Target, the uncharacterized protein YhfU from Escherichia coli O6:H1: MKKIGVAGLQREQIKKTIEATAPGCFEVFIHNDMEAAMKVKSGQLDYYIGACNTGAGAALSIAIAVIGYNKSCTIAKPGIKAKDEHIAKMIAEGKVAFGLSVEHVEHAIPMLINHLK

Starting binder, a nanobody: EVQLVESGGGLVQPGGSLRLSCAASGRTGGIIVMAWYRQAPGKGRELVAGITSAGITVYADSVKGRFTISRDNAKNTLYLQMNSLRPEDTAVYYCVATVEYDSDDPDDYNGLEEYWGQGTLVTVSS

A model of the two together, with the target as the first chain:
């Protein structure tokens, strides 16, 4: 069972959305930004999801600094909804850290989770 | 576009100290992370230390307590103070910056780009 660290804003809502979208598929942990990122780097978590107001902001910056640029991406920005083909491409490229703006949580998280399960 | 120029490398004895500098120029306002990576002979590149635009720092376990990353935002300069140097710290050290940019391109959702300096050699040897 894959393990997801959720940090940043609306982390409880993101956890609920993951569990509703893919019941029984993931263990979901609420952490602060640094703890979640460090656990992904160490292999204790498989994925990092961080929401903020700007899509890439402070939460993704910490993921980039800890996990690495080549493993990190943004899936939705203010005013720009996630696209299924972009998420598929990022996962195929080996991304494990996903940033998004909070306005897109209800749309983007199910789309991401359907690709990760 | 961002240009990064490292300086401060050299030959130093075990237990010694060096300070690396990295001058950033160009469109530096979008930098969200700066970092030092190193590549030892025969090995891959590894993160040494990073600093976010908010001032949050991270360090590789192998350098914690010996190295200090810092940034002078007024000069757009990144530093790495390296103390208690060991032979295994011998490597080419690279300055790296991640830039967030605005794009109207609907295929450019990531909005991030990474820039690397040319590297500066640090040799720790008797």
């Amino acid at each position: 069972m894959k393990k997801i660290g959720v940090a940043g804003l609306q982390r409880e809502q993101i956890k609920k959305t993951i569990e509703a979208t893919a019941p029984g598929c993931f263990e979901v942990f609420i952490h602060n930004d640094m703890e979640a990122a460090m656990k992904v780097k160490s292999g204790q978590l498989d994925y990092y999801i961080g929401a903020c107001n700007t899509g890439a902001g402070a939460a993704l910056s910490i993921a980039i600094a800890v996990i690495g640029y080549n493993k990190s991406c943004t899936i939705a920005k203010p005013g720009i909804k996630a696209k299924d083909e972009h998420i598929a491409k990022m996962i195929a490229e080996g991304k494990v850290a996903f940033g998004l703006s909070v306005e897109h949580v209800e749309h983007a998280i199910p789309m991401l989770i359907n690709h990760l399960k | 576009e961002v240009q990064l120029v490292e300086s401060g490398g050299g030959l130093v004895q075990p237990g010694g100290s060096l300070r690396l500098s990295c001058a950033a120029s160009g469109r530096t306002g979008g930098i969200i992370v700066m970092a030092w990576y190193r590549q030892a002979p025969g090995k891959g590149r590894e993160l040494v230390a990073g600093i976010t635009s908010a001032g949050i720092t991270v360090y590789a376990d192998s350098v914690k307590g010996r190295f200090t990353i810092s940034r002078d935002n007024a000069k757009n300069t990144l530093y790495l103070q390296m103390n208690s140097l060991r032979p295994e710290d011998t490597a080419v050290y690279y300055c790296v910056a991640t830039v967030e940019y605005d794009s109207d391109d609907p295929d450019d959702y990531n909005g991030l780009e990474e820039y690397w300096g040319q590297g500066t050699l640090v040799t720790v040897s008797s």

The site combines a largely hydrophobic helix on the target (L60 to Y69), the loop before it (T54 to G57), a short strand (S72 to T74), and a lysine-rich loop (I75 to K83) beside H86. Numbering is sequential along each chain and follows no antibody scheme. All structures and effects on binding described here are computed, not measured in a laboratory.

## Step 1: G29→S/V33→T/T52→V

In the binder's CDR1, G29 has no steady partner, while V33 rests against target S61, I64 and A65. T52 in CDR2 meets target S61 and I62. On this prediction, the swaps would leave binding about the same, so the starting design remains the incumbent. T33 trades its contact with target I64 for a hydrogen bond to the S61 backbone, perhaps an even exchange.

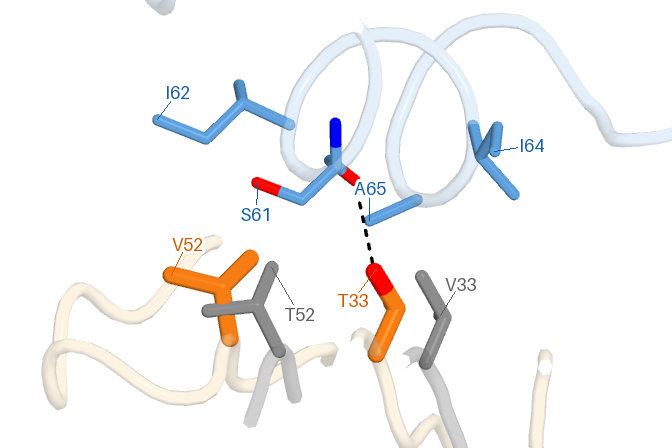
V33→T/T52→V, with old side chains in gray, new ones in orange, and target S61, I62, I64 and A65 in blue. Throughout, dashed lines are the polar contacts of just the one model drawn; the description keeps to bonds found in a majority of the models.

## Step 2: I32→N

I32 in CDR1 only grazes target S61 and I64. Introduced into the binder, asparagine gives a predicted affinity that is severely compromised, and it is dropped. N32 hydrogen-bonds to the target's A56 backbone, but binder V33, T52 and I56 lose contacts along the helix. The new bond may pull these loops out of position.

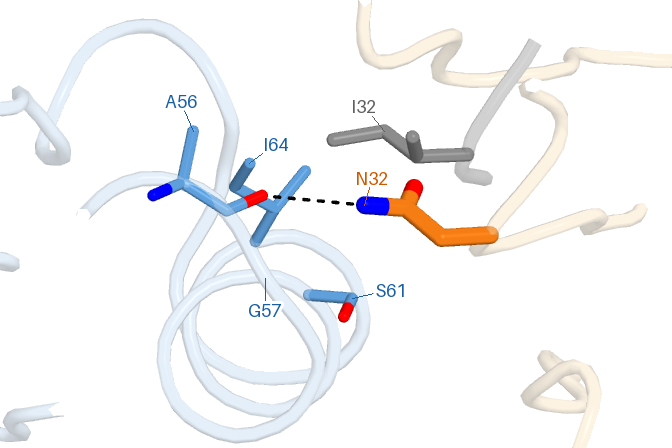
I32→N beside target A56, G57, S61 and I64.

## Step 3: N110→D/L112→I/E114→Q

In CDR3, N110 brushes the target strand, L112 bonds through its backbone to target Y69, and E114 leans on that tyrosine. The swaps spare modelled affinity, and the incumbent stays. I112 and Q114 preserve the Y69 contacts, which may explain the tolerance.

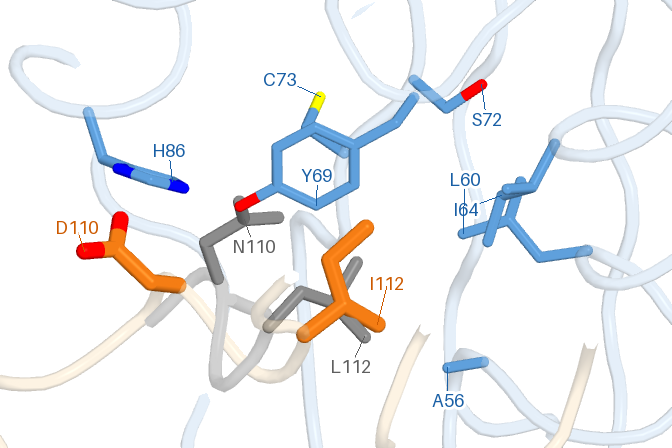
N110→D/L112→I near target I64, Y69, S72, C73 and H86.

## Step 4: Y109→E

Y109 in CDR3 lies against target I80, K83 and H86 and hydrogen-bonds to the K81 backbone. On this prediction, glutamate would make binding slightly stronger, and it enters the incumbent. E109 gives up target I80 and K81 but forms a salt bridge with K83, a plausible benefit beside so basic a loop.

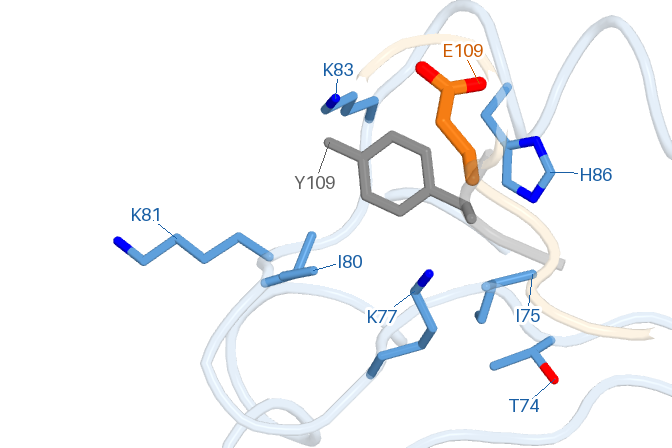
Y109→E among target I80, K81, K83 and H86.

## Step 5: Y101→R

Y101 in CDR3 makes no lasting contact with the target. With arginine there, computed affinity is conserved, and the swap is not kept. R101 only skims target K77. Binder D108 gains a salt bridge to that lysine, apparently without net benefit.

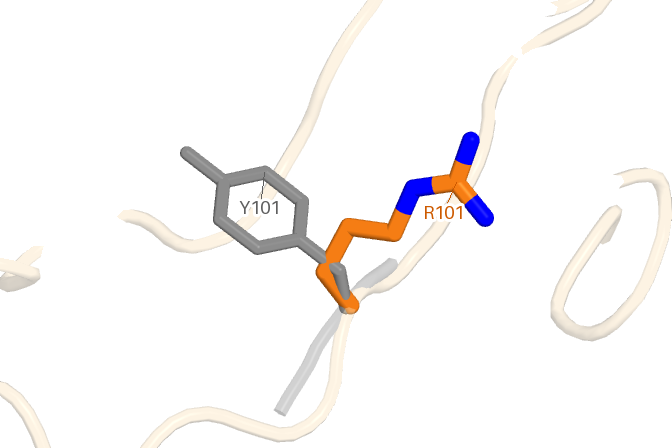
Y101→R, with no target residue close enough to draw.

## Step 6: P106→E/E109→L/E114→Q

Binder P106 lightly touches target K83, E109 pairs with that lysine, and E114 rests on target Y69. The swaps leave predicted affinity about level, so the incumbent stands. L109 covers target I80, A82, K83 and H86, and E106 also reaches I80. The added packing may simply offset the lost salt bridge.

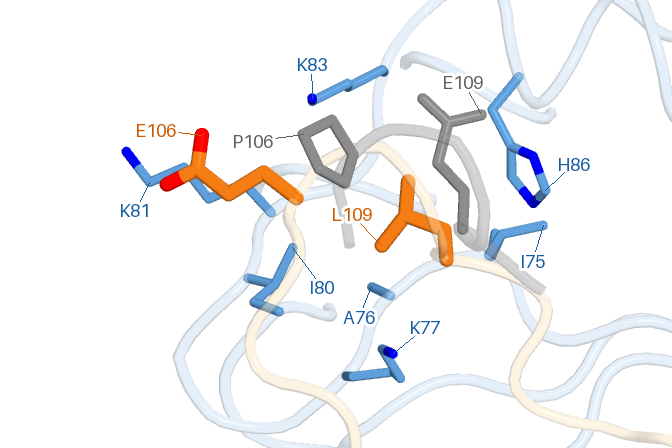
P106→E/E109→L beside target K77, I80, K83 and H86.

## Step 7: S103→D/E114→Q

The backbone of S103 in CDR3 hydrogen-bonds to target K77, and binder E114 sits against target Y69. On this prediction, the pair would make binding little different, and neither is retained. D103 loses the bond and only grazes target K77 and I80, so its charge seems to go unused.

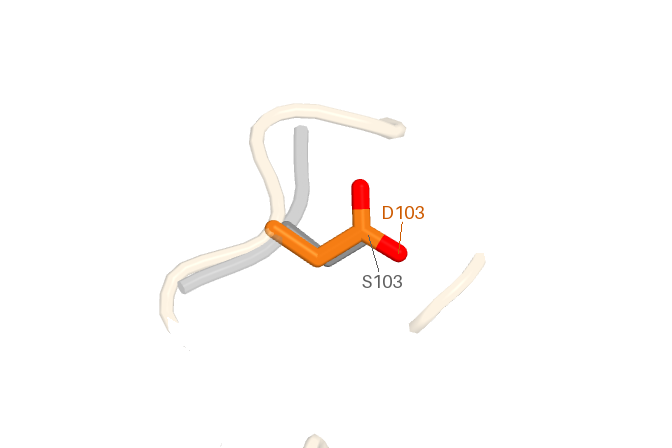
S103→D, with no target residue within drawing distance.

## Step 8: Y101→R/E109→L/E114→Q

Binder Y101 has no steady partner, E109 bridges to target K83, and E114 contacts target Y69. Introduced together, the swaps give a slightly improved modelled affinity, and all enter the incumbent. L109 again spreads over target I80, A82, K83 and H86, while binder N110 gains target M90 and binder L112 gains target I64. Broader nonpolar contact probably helps, but each swap has also appeared in a neutral step, so none earns the credit alone.

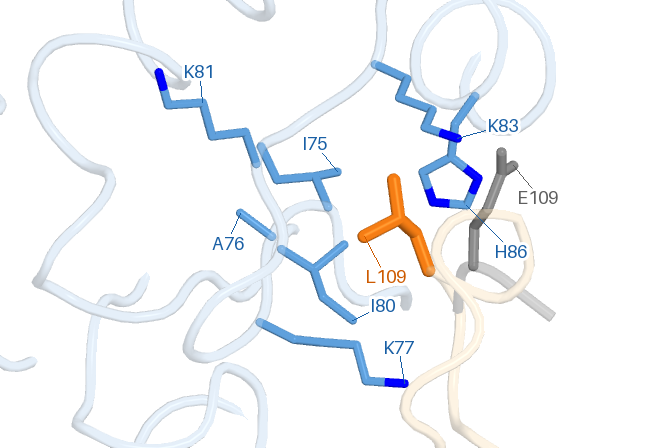
E109→L among target I75, K77, I80, K83 and H86.

## Step 9: S103→D/P106→E

Binder S103 and P106 now make backbone hydrogen bonds to target K77 and K83, respectively. The double swap boosts predicted affinity and is carried forward. This time D103 forms a salt bridge with target K77, which binder D105 and L109 also engage. E106 keeps the backbone bond and adds packing against target I80, although binder D107 loses a salt bridge to K83. Both swaps featured in neutral steps earlier, so their value likely depends on each other or on the surrounding CDR3 sequence.

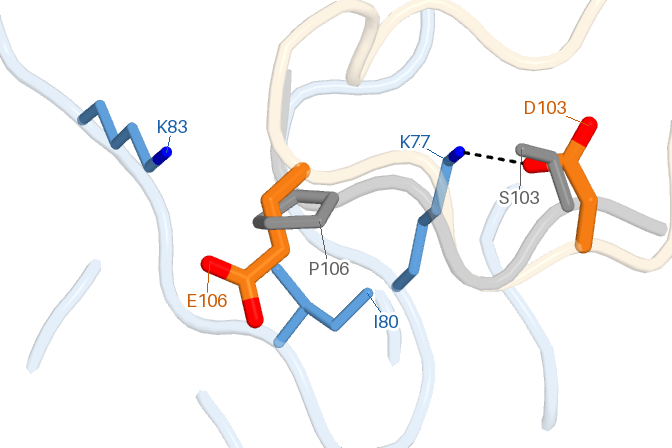
S103→D/P106→E with target K77, I80 and K83.

## Step 10: D103→Q/G111→K/E113→L

In CDR3, D103 pairs with target K77, the G111 backbone bonds to target T74, and E113 skims target Y69. On this prediction, the swaps would make binding much weaker, and they are discarded. Q103 meets target P78 instead of bridging to K77, and K111 has no stable contact. Either loss could matter, as could moving the loop's charge toward positive beside the target's lysines.

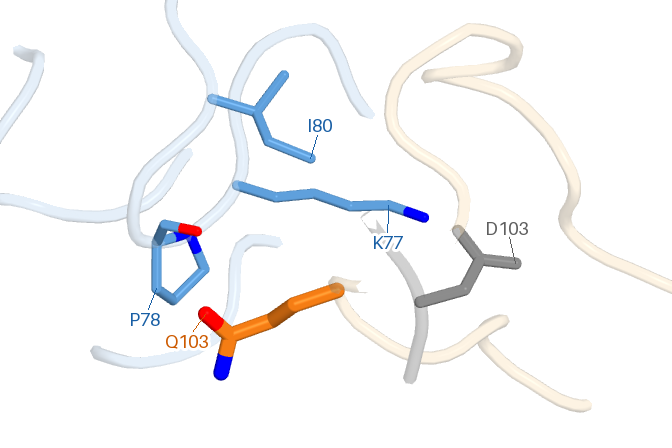
D103→Q near target K77, P78 and I80.

## Step 11: T98→V/L109→Y/G111→N

T98 in CDR3 contacts target I64 and Y69. Binder L109 nestles into the lysine-rich loop and, like G111, bonds through its backbone to target T74. With these swaps, expected affinity is compromised, and the incumbent holds. V98 keeps its partners, Y109 hydrogen-bonds along the target loop, and N111 bonds to T74. However, binder E100 loses its bond to target T54, suggesting that the bulkier residues displace another part of CDR3.

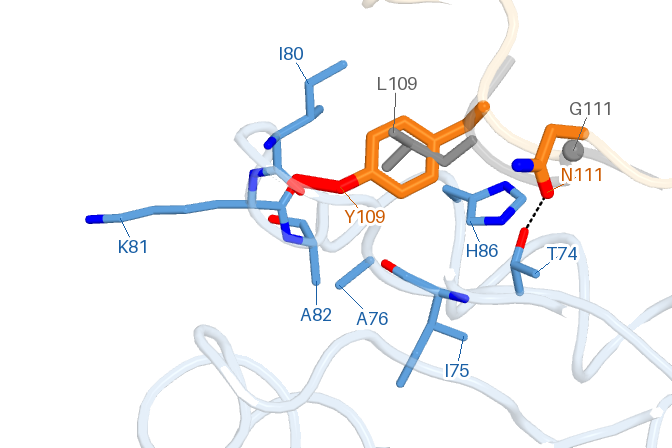
L109→Y/G111→N beside target T74, I75, I80, K81, A82 and H86.

## Step 12: E100→K/E113→I

Binder E100 hydrogen-bonds to target T54 and the backbone of G55, A56 and G57, whereas E113 hardly reaches target Y69. The pair sharply compromises computed affinity and is rejected. K100 retains only packing against target A56, and I113 stays peripheral. Lysine cannot accept hydrogen bonds as a carboxylate does, which is the likelier cause, though the swaps are not tested separately.

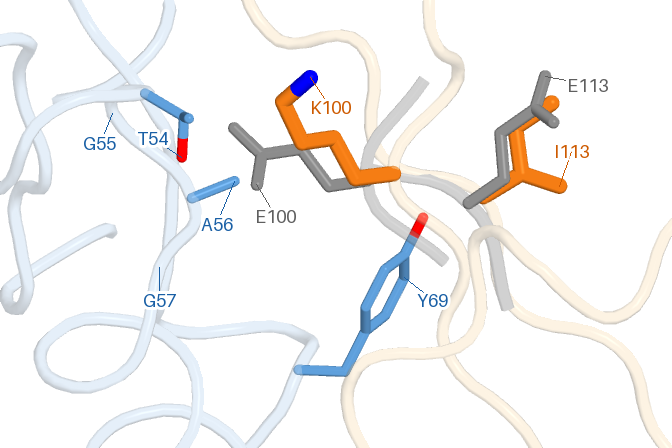
E100→K/E113→I with target T54, G55, A56, G57 and Y69.

## Step 13: I56→T/L109→Y/G111→D

I56 in CDR2 touches target I62, binder L109 lies against the lysine-rich loop, and both L109 and G111 bond to target T74. On this prediction, the swaps would weaken binding, so the incumbent is unchanged. T56 still meets I62, Y109 bonds to the target's K81 backbone, and D111 bridges to target K77. These gains apparently fail to repay the lost T74 bonds and the loss of binder E100's bond to target T54.

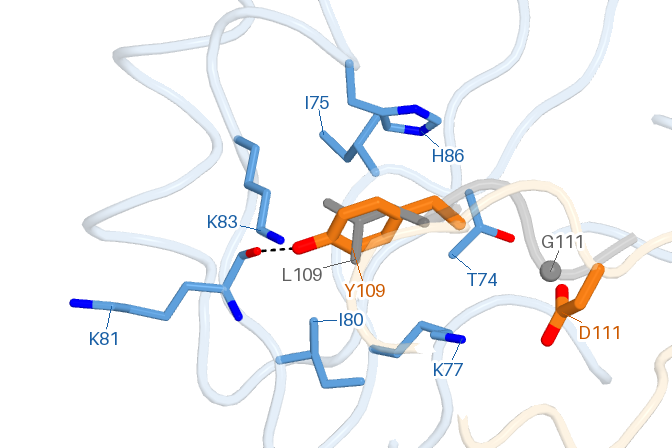
L109→Y/G111→D among target T74, K77, I80, K81 and H86.

## Step 14: L109→I/Q114→I

Binder L109 contacts target K77, I80, A82, K83 and H86 and bonds to T74, while Q114 rests on target Y69. The two isoleucines give a greatly reduced predicted affinity and are not adopted. I114 keeps Y69, but I109 exchanges target T74, K77 and A82 for I75 and A76, and binder E100 and D105 lose hydrogen bonds. Branching close to the backbone may reshape CDR3, though either swap could be responsible.

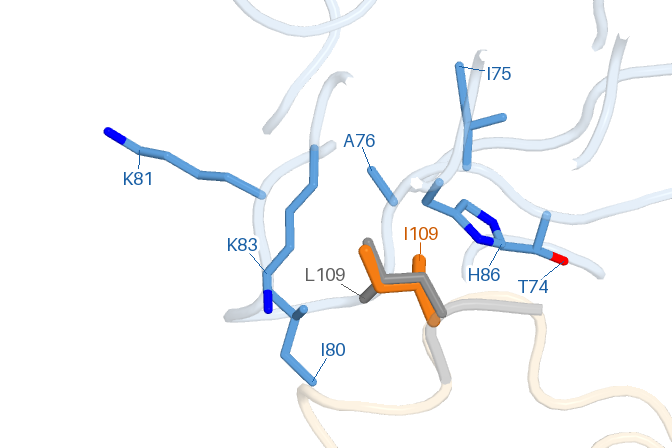
L109→I near target T74, I75, A76, I80, K83 and H86.

## The resulting design and what the site favors

The best design is the incumbent from step 9: EVQLVESGGGLVQPGGSLRLSCAASGRTGGIIVMAWYRQAPGKGRELVAGITSAGITVYADSVKGRFTISRDNAKNTLYLQMNSLRPEDTAVYYCVATVERDDDDEDDLNGLEQYWGQGTLVTVSS

It carries Y101→R/S103→D/P106→E/Y109→L/E114→Q, all in CDR3. It is predicted to bind far better than the starting design, with a confidently modelled interface.

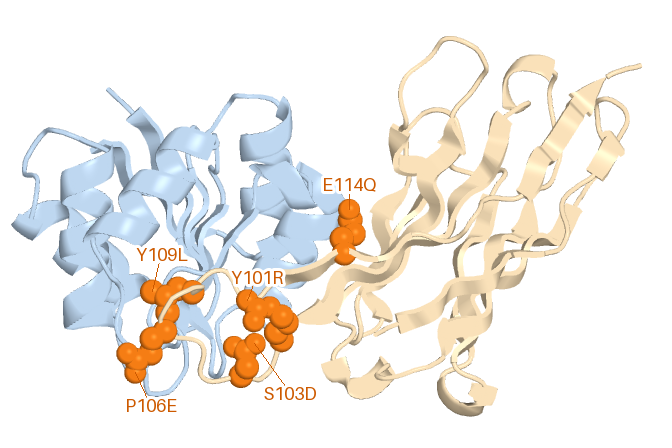
The final complex, with the target in pale blue, the binder in pale orange, and side chains that differ from the start as orange spheres.

On the target helix, the predictions favor nonpolar or small neutral side chains at binder positions 33, 52, 56, 58, 98 and 112, with isoleucine retained at 32. In CDR3 they favor E100 as a hydrogen-bond acceptor for the target's T54 to G57 loop, and acidic residues at 103 and 106 beside target K77 and K83. They also favor leucine at 109 against target I80 and H86, and glycine at 111 against target T74. Binder R101 and Q114 belong to the best combination but show no individual benefit.

The predictions disfavor asparagine at 32 and combinations that strip acidic residues from CDR3 while adding lysine. Every combination that replaces G111 or the established L109 also fares worse, though these swaps are never isolated. A new hydrogen bond or salt bridge appears to offer little when it disturbs the binder's hold on the target helix or on the loop around G57.